The target was a bacterial DUF3791 domain-containing protein.

Target sequence: MTTKESAIYGLLEDFGYSQGMILTAMKILSQSKAAQEEVVLYLYDNQPTEKEFIEYLADICEGNKQNK

Starting minibinder sequence: PSILDKLREVFKELNAFDAEVDRRLEAAVATGKPNIAKAMVEAIIGDFFENAVKSGVEFTPEILRKTAELMELADELEELFRRANKGADANN

Computed backbone of the complex, before any changes:
């Protein structure tokens, strides 16, 4: 796990998200460095609930589908 | 359908429903305590996430939105019990 990924992991813990959800988020985010940068801004700007964050991750996955 | 029935259906749609999940869902509802019932359902969702990661499941938008639905149902279960206990004002 890169230094940026470790920082994101810690940020997700600070927001109080469950470990299973954090692991899922990290798996999805590991596929895109741009998504890793975007998620930090999103979390600070929106302070989302866990449900809102999952919907955000779903949107990231929809963008990733278009890559193939 | 009840909140419990809705939870069962979404876990079935995720191919994550079995006797153990059902027993845990029933136990959560049986507590009648808003914060505990919600936490118990959230633990089941967390186990789903951990198992999916370990199993190499590809997280599609559809799977993620169904888990969001489970979280909403956990919130609804908490609120149901909070309303039932409103005279006691006990939500810890």
């Amino acid at each position: 796990m890169t230094t940026k990924e470790s920082a994101i992991y810690g940020l997700l813990e600070d927001f109080g998200y469950s470990q299973g959800m954090i692991l899922t988020a990290m798996k999805i985010l590991s596929q895109s460095k741009a998504a890793q940068e975007e998620v930090v801004l999103y979390l600070y700007d929106n302070q989302p609930t866990e449900k809102e964050f999952i919907e955000y991750l779903a949107d990231i996955c929809e963008g990733n589908k278009q890559n193939k | 359908p009840s909140i419990l029935d809705k939870l069962r259906e979404v876990f079935k749609e995720l191919n994550a429903f079995d006797a153990e999940v059902d027993r845990r869902l029933e136990a959560a509802v049986a507590t009648g305590k808003p914060n505990i019932a919600k936490a118990m359902v959230e633990a089941i969702i967390g186990d789903f996430f951990e198992n999916a990661v370990k199993s190499g499941v590809e997280f599609t938008p559809e799977i993620l939105r169904k888990t969001a639905e489970l979280m909403e149902l956990a919130d609804e279960l908490e609120e149901l019990f909070r309303r039932a206990n409103k005279g006691a004002d006990a939500n810890n």

All structures and outcomes described here were computed from predicted models of the interface, and none was measured.

## Trial 1: Phe49 to valine

F49V, in binder helix 3, gave a far lower predicted affinity than the starting sequence, which remained the working design. Phe49 had rested against target Gly20, Met21, Thr24 and Ile54, whereas valine reached only Gly20 and Met21. Binder Phe59 also lost its contacts with target Lys27 and Ile28, suggesting that the short, branched side chain disturbed packing beyond its own site.

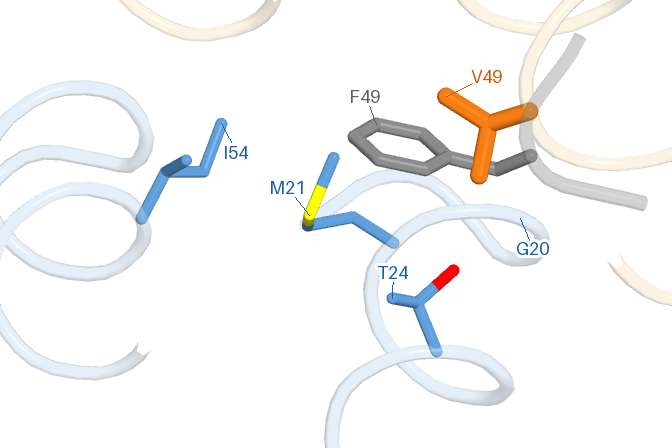
F49V with target Gly20, Met21, Thr24 and Ile54; in all close-ups the old side chain is gray, the new one orange and target residues blue. Here and below, any dashes link polar atoms that lie close in one sampled model; some don't hold up in repeat predictions, and the text doesn't count them.

## Trial 2: Met71 to leucine

M71L, in helix 4, scored about level with the working design and was not kept. Methionine had contacted target Glu50 and Ile54; leucine retained Glu50 but exchanged Ile54 for Lys51. These similarly sized hydrophobic side chains apparently offered comparable packing.

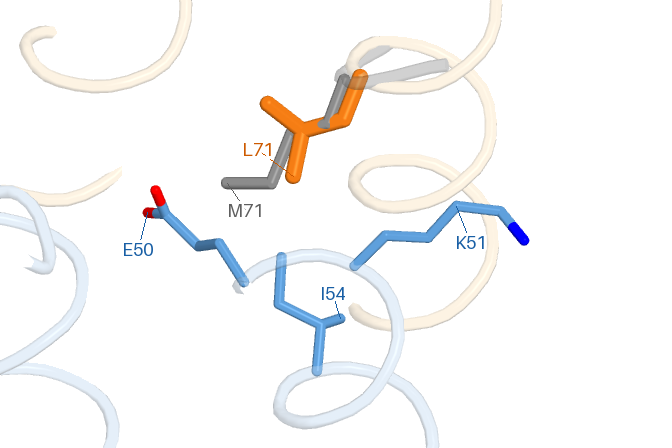
M71L with target Glu50, Lys51 and Ile54.

## Trial 3: Phe49 to serine

F49S made a poorer predicted binder than the working design and was dropped. The small, polar serine contacted only target Gly20, giving up Met21, Thr24 and Ile54, and the lost hydrophobic packing probably explained the decline. The penalty was smaller than with valine, perhaps because binder Phe59 kept its contacts this time.

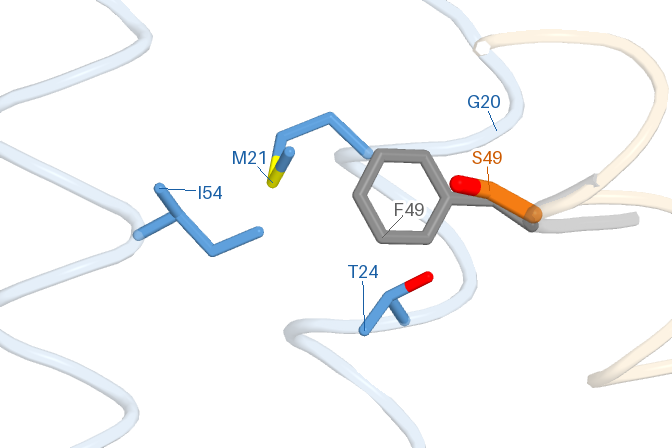
F49S with target Gly20, Met21, Thr24 and Ile54.

## Trial 4: Pro61 to leucine

P61L, at the beginning of helix 4, scored far below the working design and was discarded. Proline had lain against target Cys61 and Glu62. The mutant could not be placed reliably on the target, so its contacts offered no explanation. Proline often suits the first turn of a helix, and its rigidity may have helped position this one.

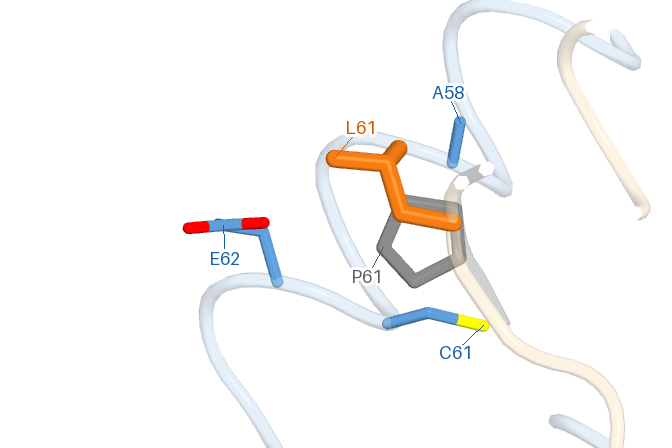
P61L with target Ala58, Cys61 and Glu62.

## Trial 5: Met71 to phenylalanine

M71F was predicted to stabilize the complex and entered the working design. Phenylalanine preserved the contacts of methionine with target Glu50 and Ile54 and added Met21 and Lys51. Where leucine had merely traded neighbors, the broad aromatic ring appeared to span the site, meeting both the hydrophobic residues and, plausibly, the nonpolar stems of the charged ones.

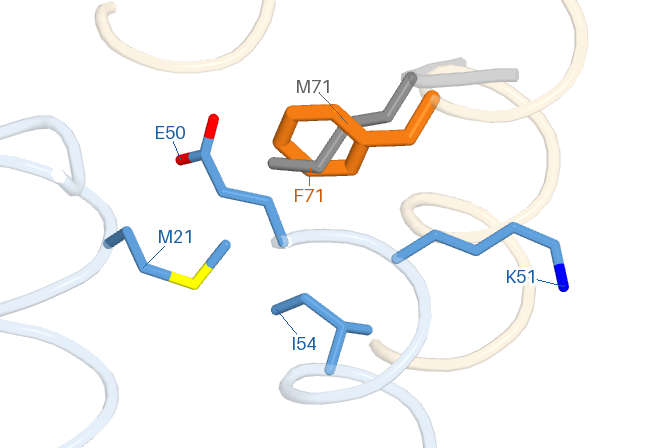
M71F with target Met21, Glu50, Lys51 and Ile54.

## Trial 6: Glu50 to aspartate

With E50D, in helix 3, the binder was predicted to bind more weakly than the working design, so glutamate stayed. Binder Glu50 had leaned against target Gly20, while aspartate formed a hydrogen bond to that residue's backbone. The new bond may not have repaid the cost of drawing a charged group out of water, although the contacts alone did not settle this.

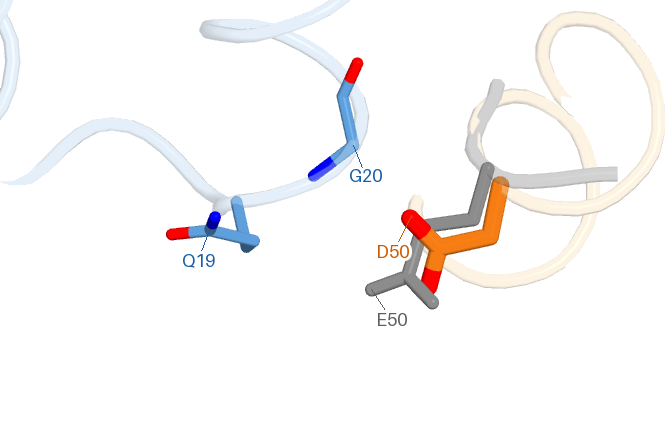
Binder mutation E50D with target Gln19 and Gly20.

## Trial 7: Arg65 to glutamate

R65E, in helix 4, was predicted to destabilize the complex severely and was rejected. Arginine had contacted target Ala58 and formed salt bridges with Asp59 and Glu62. Glutamate only grazed Ala58, and binder Leu64 lost a contact it had made with target Ile54 in the working design. Reversing the charge beside this acidic patch probably replaced attraction with repulsion.

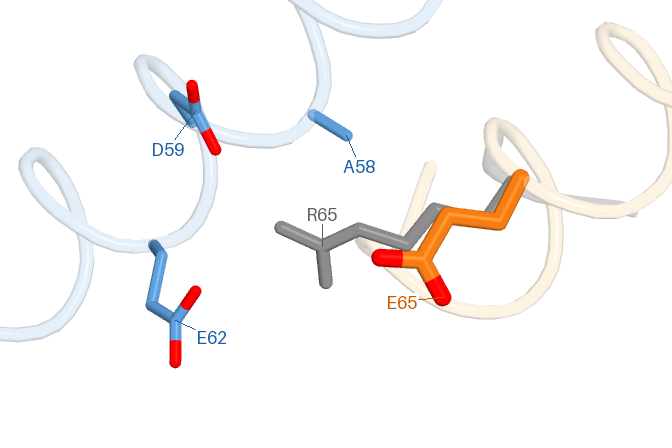
R65E with target Ala58, Asp59 and Glu62.

## Trial 8: Glu42 to histidine

Predicted affinity was higher with E42H, in helix 3, and this mutation joined M71F in the working design. Binder Glu42 had placed its negative charge near target Glu50, whereas histidine made only marginal contact with that residue. Because histidine is mostly uncharged at neutral pH, the gain more likely came from relieving repulsion than from new packing.

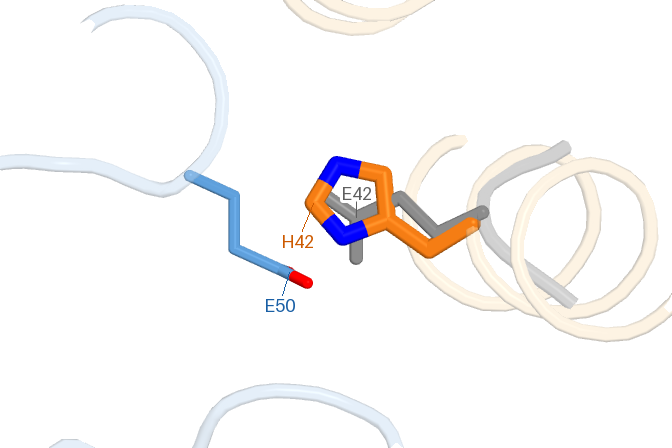
E42H with target Glu50.

## Trial 9: Gly46 to histidine

G46H, one turn further along helix 3, scored below the working design and was not retained. Glycine had lightly brushed target Ser18 and Gly20. Histidine settled against Ser18 and formed a hydrogen bond to target Glu50, so the contacts did not account for the decline. One possibility was that a bulky side chain fitted poorly where the helix approached the target closely.

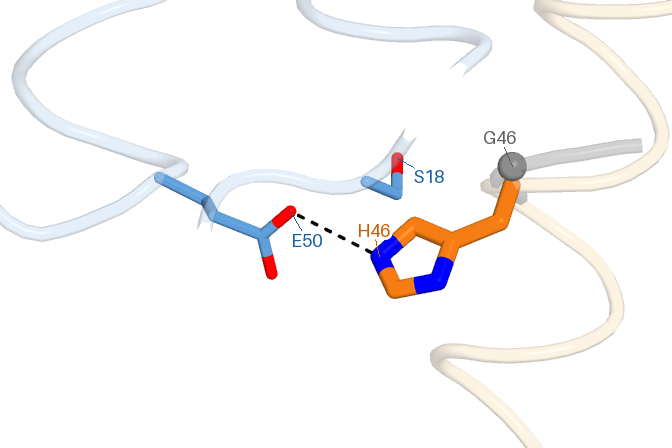
G46H with target Ser18 and Glu50.

## Trial 10: Thr67 to valine

T67V, in helix 4, produced a much poorer predicted binder, leaving the working design unchanged. Threonine had only just reached target Ile54, and valine made fuller contact with it, which left the large loss unexplained. Since the two side chains are nearly the same shape, the threonine hydroxyl may have mattered within the binder itself.

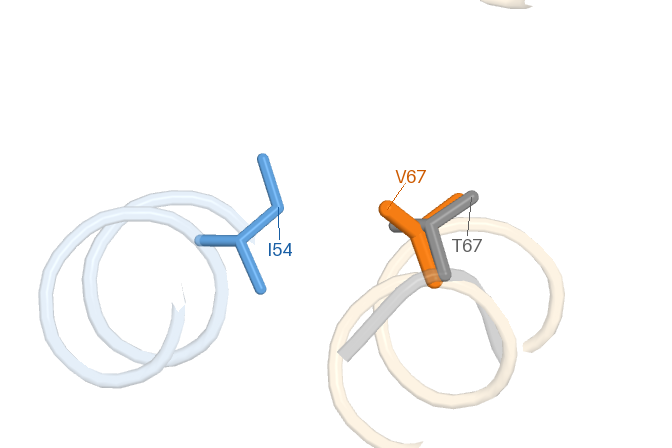
T67V with target Ile54.

## Trial 11: Phe71 to aspartate

The F71D variant was predicted to bind far more weakly than the working design and was set aside. In the working design, the ring had lain against target Met21, Glu50 and Lys51. Aspartate lost that packing and brought a negative charge close to target Glu50, probably combining an underfilled site with electrostatic repulsion.

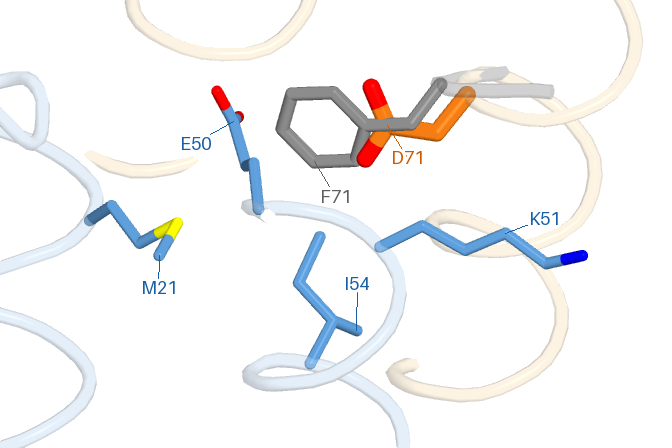
F71D with target Met21, Glu50, Lys51 and Ile54.

## Trial 12: Ala68 to glycine

A68G, in helix 4, left predicted affinity essentially unchanged, and the working design kept alanine. The contact between alanine and target Glu55 gave way to glancing contacts with Lys51 and Ile54. Meanwhile, binder Arg65 gained packing and a salt bridge with Glu55, which may have compensated for the missing methyl group.

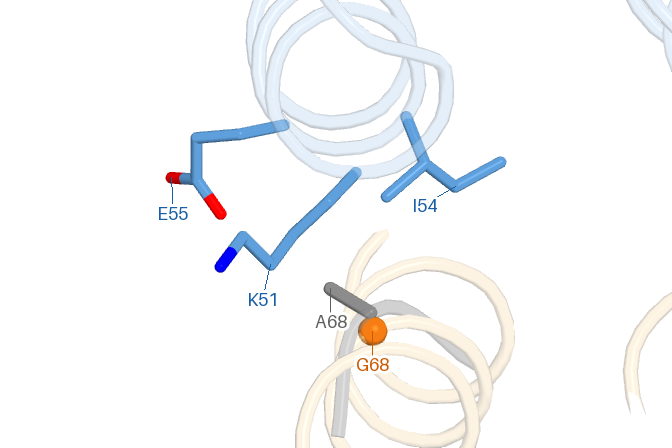
A68G with target Lys51, Ile54 and Glu55.

## Trial 13: Phe49 to leucine

F49L yielded a better predicted binder than the working design and was carried forward with E42H and M71F. Leucine gave up target Thr24 but retained Gly20, Met21 and Ile54, and binder Thr67 came into fuller contact with Ile54. Unlike valine and serine, leucine still reached Ile54. Being less bulky than phenylalanine, it may also have let the neighboring surfaces seat more closely.

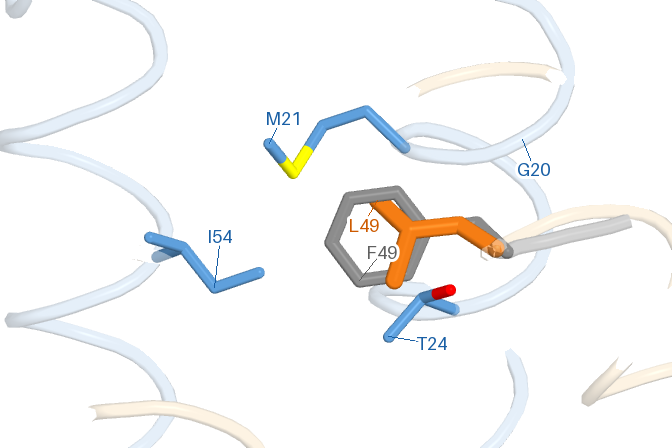
F49L with target Gly20, Met21, Thr24 and Ile54.

## Trial 14: Glu50 to glutamine

E50Q scored on a par with the working design and was not adopted. Binder Glu50 had by now only skimmed target Gln19, Gly20 and Leu23, while glutamine sat more firmly against Leu23. Taken with the aspartate result, this suggested that side-chain length mattered more here than negative charge, although the two trials began from different working designs.

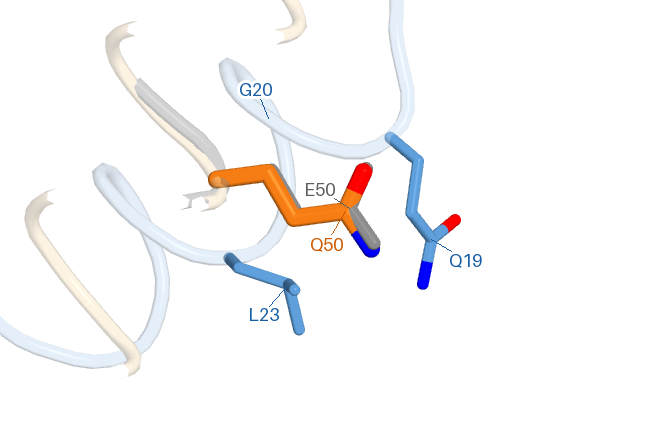
Binder mutation E50Q with target Gln19, Gly20 and Leu23.

## Trial 15: Ala88 to lysine

A88K, in the loop near the binder's C-terminus, made no appreciable difference to predicted affinity and was not kept. Neither alanine nor lysine had a persistent contact with the target, so the added charge was probably too remote to matter.

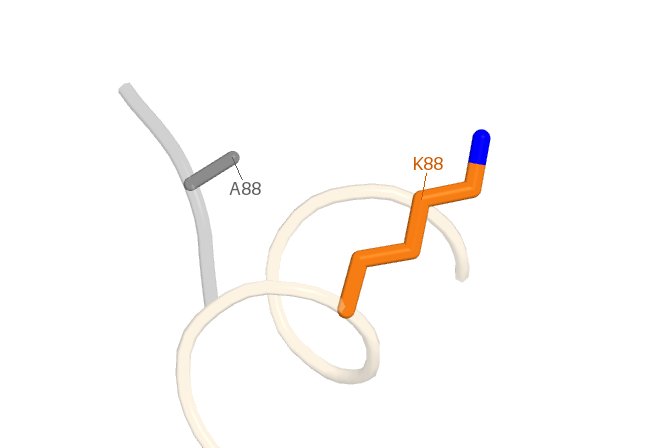
A88K with the old binder superimposed on the new pose and no target residue near enough to be drawn.

## Trial 16: Ala68 to leucine

With A68L, the binder was predicted to bind about as tightly as the working design, and alanine was again retained. Leucine maintained the contact with target Glu55 and added Lys51 and Ile54. Target Lys51 also gained a salt bridge with binder Asp75 while losing contact with binder Glu72. As with glycine, the surrounding side chains seemed to adjust without net benefit.

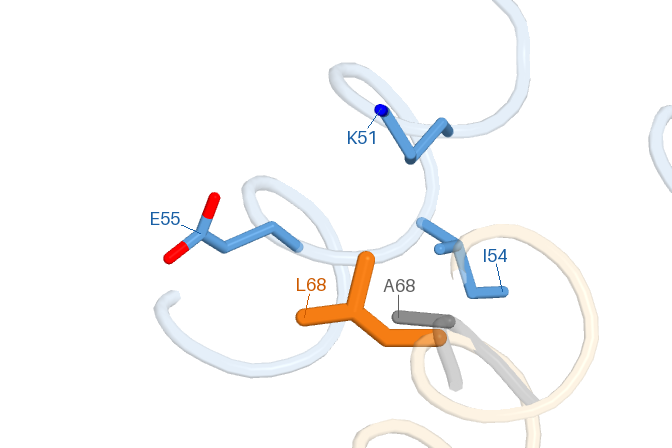
A68L with target Lys51, Ile54 and Glu55.

## The final design

The best design of the series combined E42H, F49L and M71F. Its predicted affinity was far higher than that of the starting sequence, and its interface was modelled with confidence.

Final sequence: PSILDKLREVFKELNAFDAEVDRRLEAAVATGKPNIAKAMVHAIIGDFLENAVKSGVEFTPEILRKTAELFELADELEELFRRANKGADANN

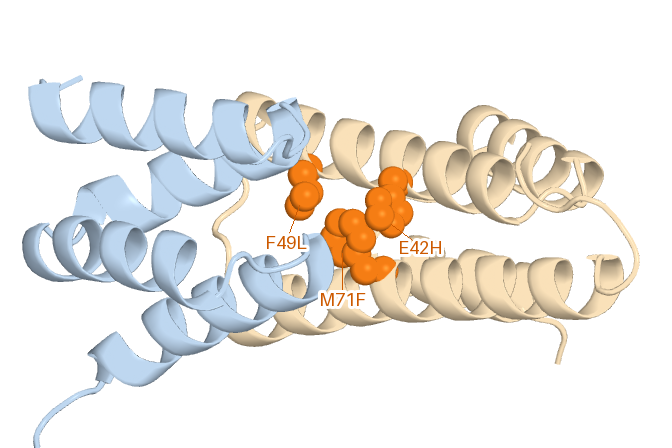
The whole final complex, with the target in pale blue, the binder in pale orange and the side chains changed by E42H, F49L and M71F as orange spheres.

## What the predictions favored

The predictions favored well-fitted hydrophobic side chains at binder positions 49 and 71, both of which met target Met21 and Ile54. Leucine served best at 49, ahead of phenylalanine, while the shorter serine and especially valine were disfavored. At 71, phenylalanine was preferred to methionine or leucine. Binder Val53, Phe59 and Leu64 extended the nonpolar surface across target residues including Leu23, Thr24, Ile28 and Leu57. The backbone of binder Val57 formed a hydrogen bond to target Lys27, and binder Glu72 lay against target Lys51. These additional positions were never mutated, so their roles were inferred from contacts alone.

The target's acidic residues appeared to set the charge preferences. The models favored arginine at binder position 65, paired with target Asp59 and Glu62, and disfavored acidic side chains both there and at positions 42 and 71, near target Glu50. Histidine was preferred at 42 despite making little contact.

The predictions also favored keeping binder Gly46, Pro61 and Thr67, each tested against a single alternative, and glutamate or glutamine over aspartate at binder position 50. Positions 68 and 88 tolerated the substitutions tried. Added contact alone was a poor guide: new hydrogen bonds from positions 46 and 50, and closer packing from valine at 67, all came with lower predicted affinity.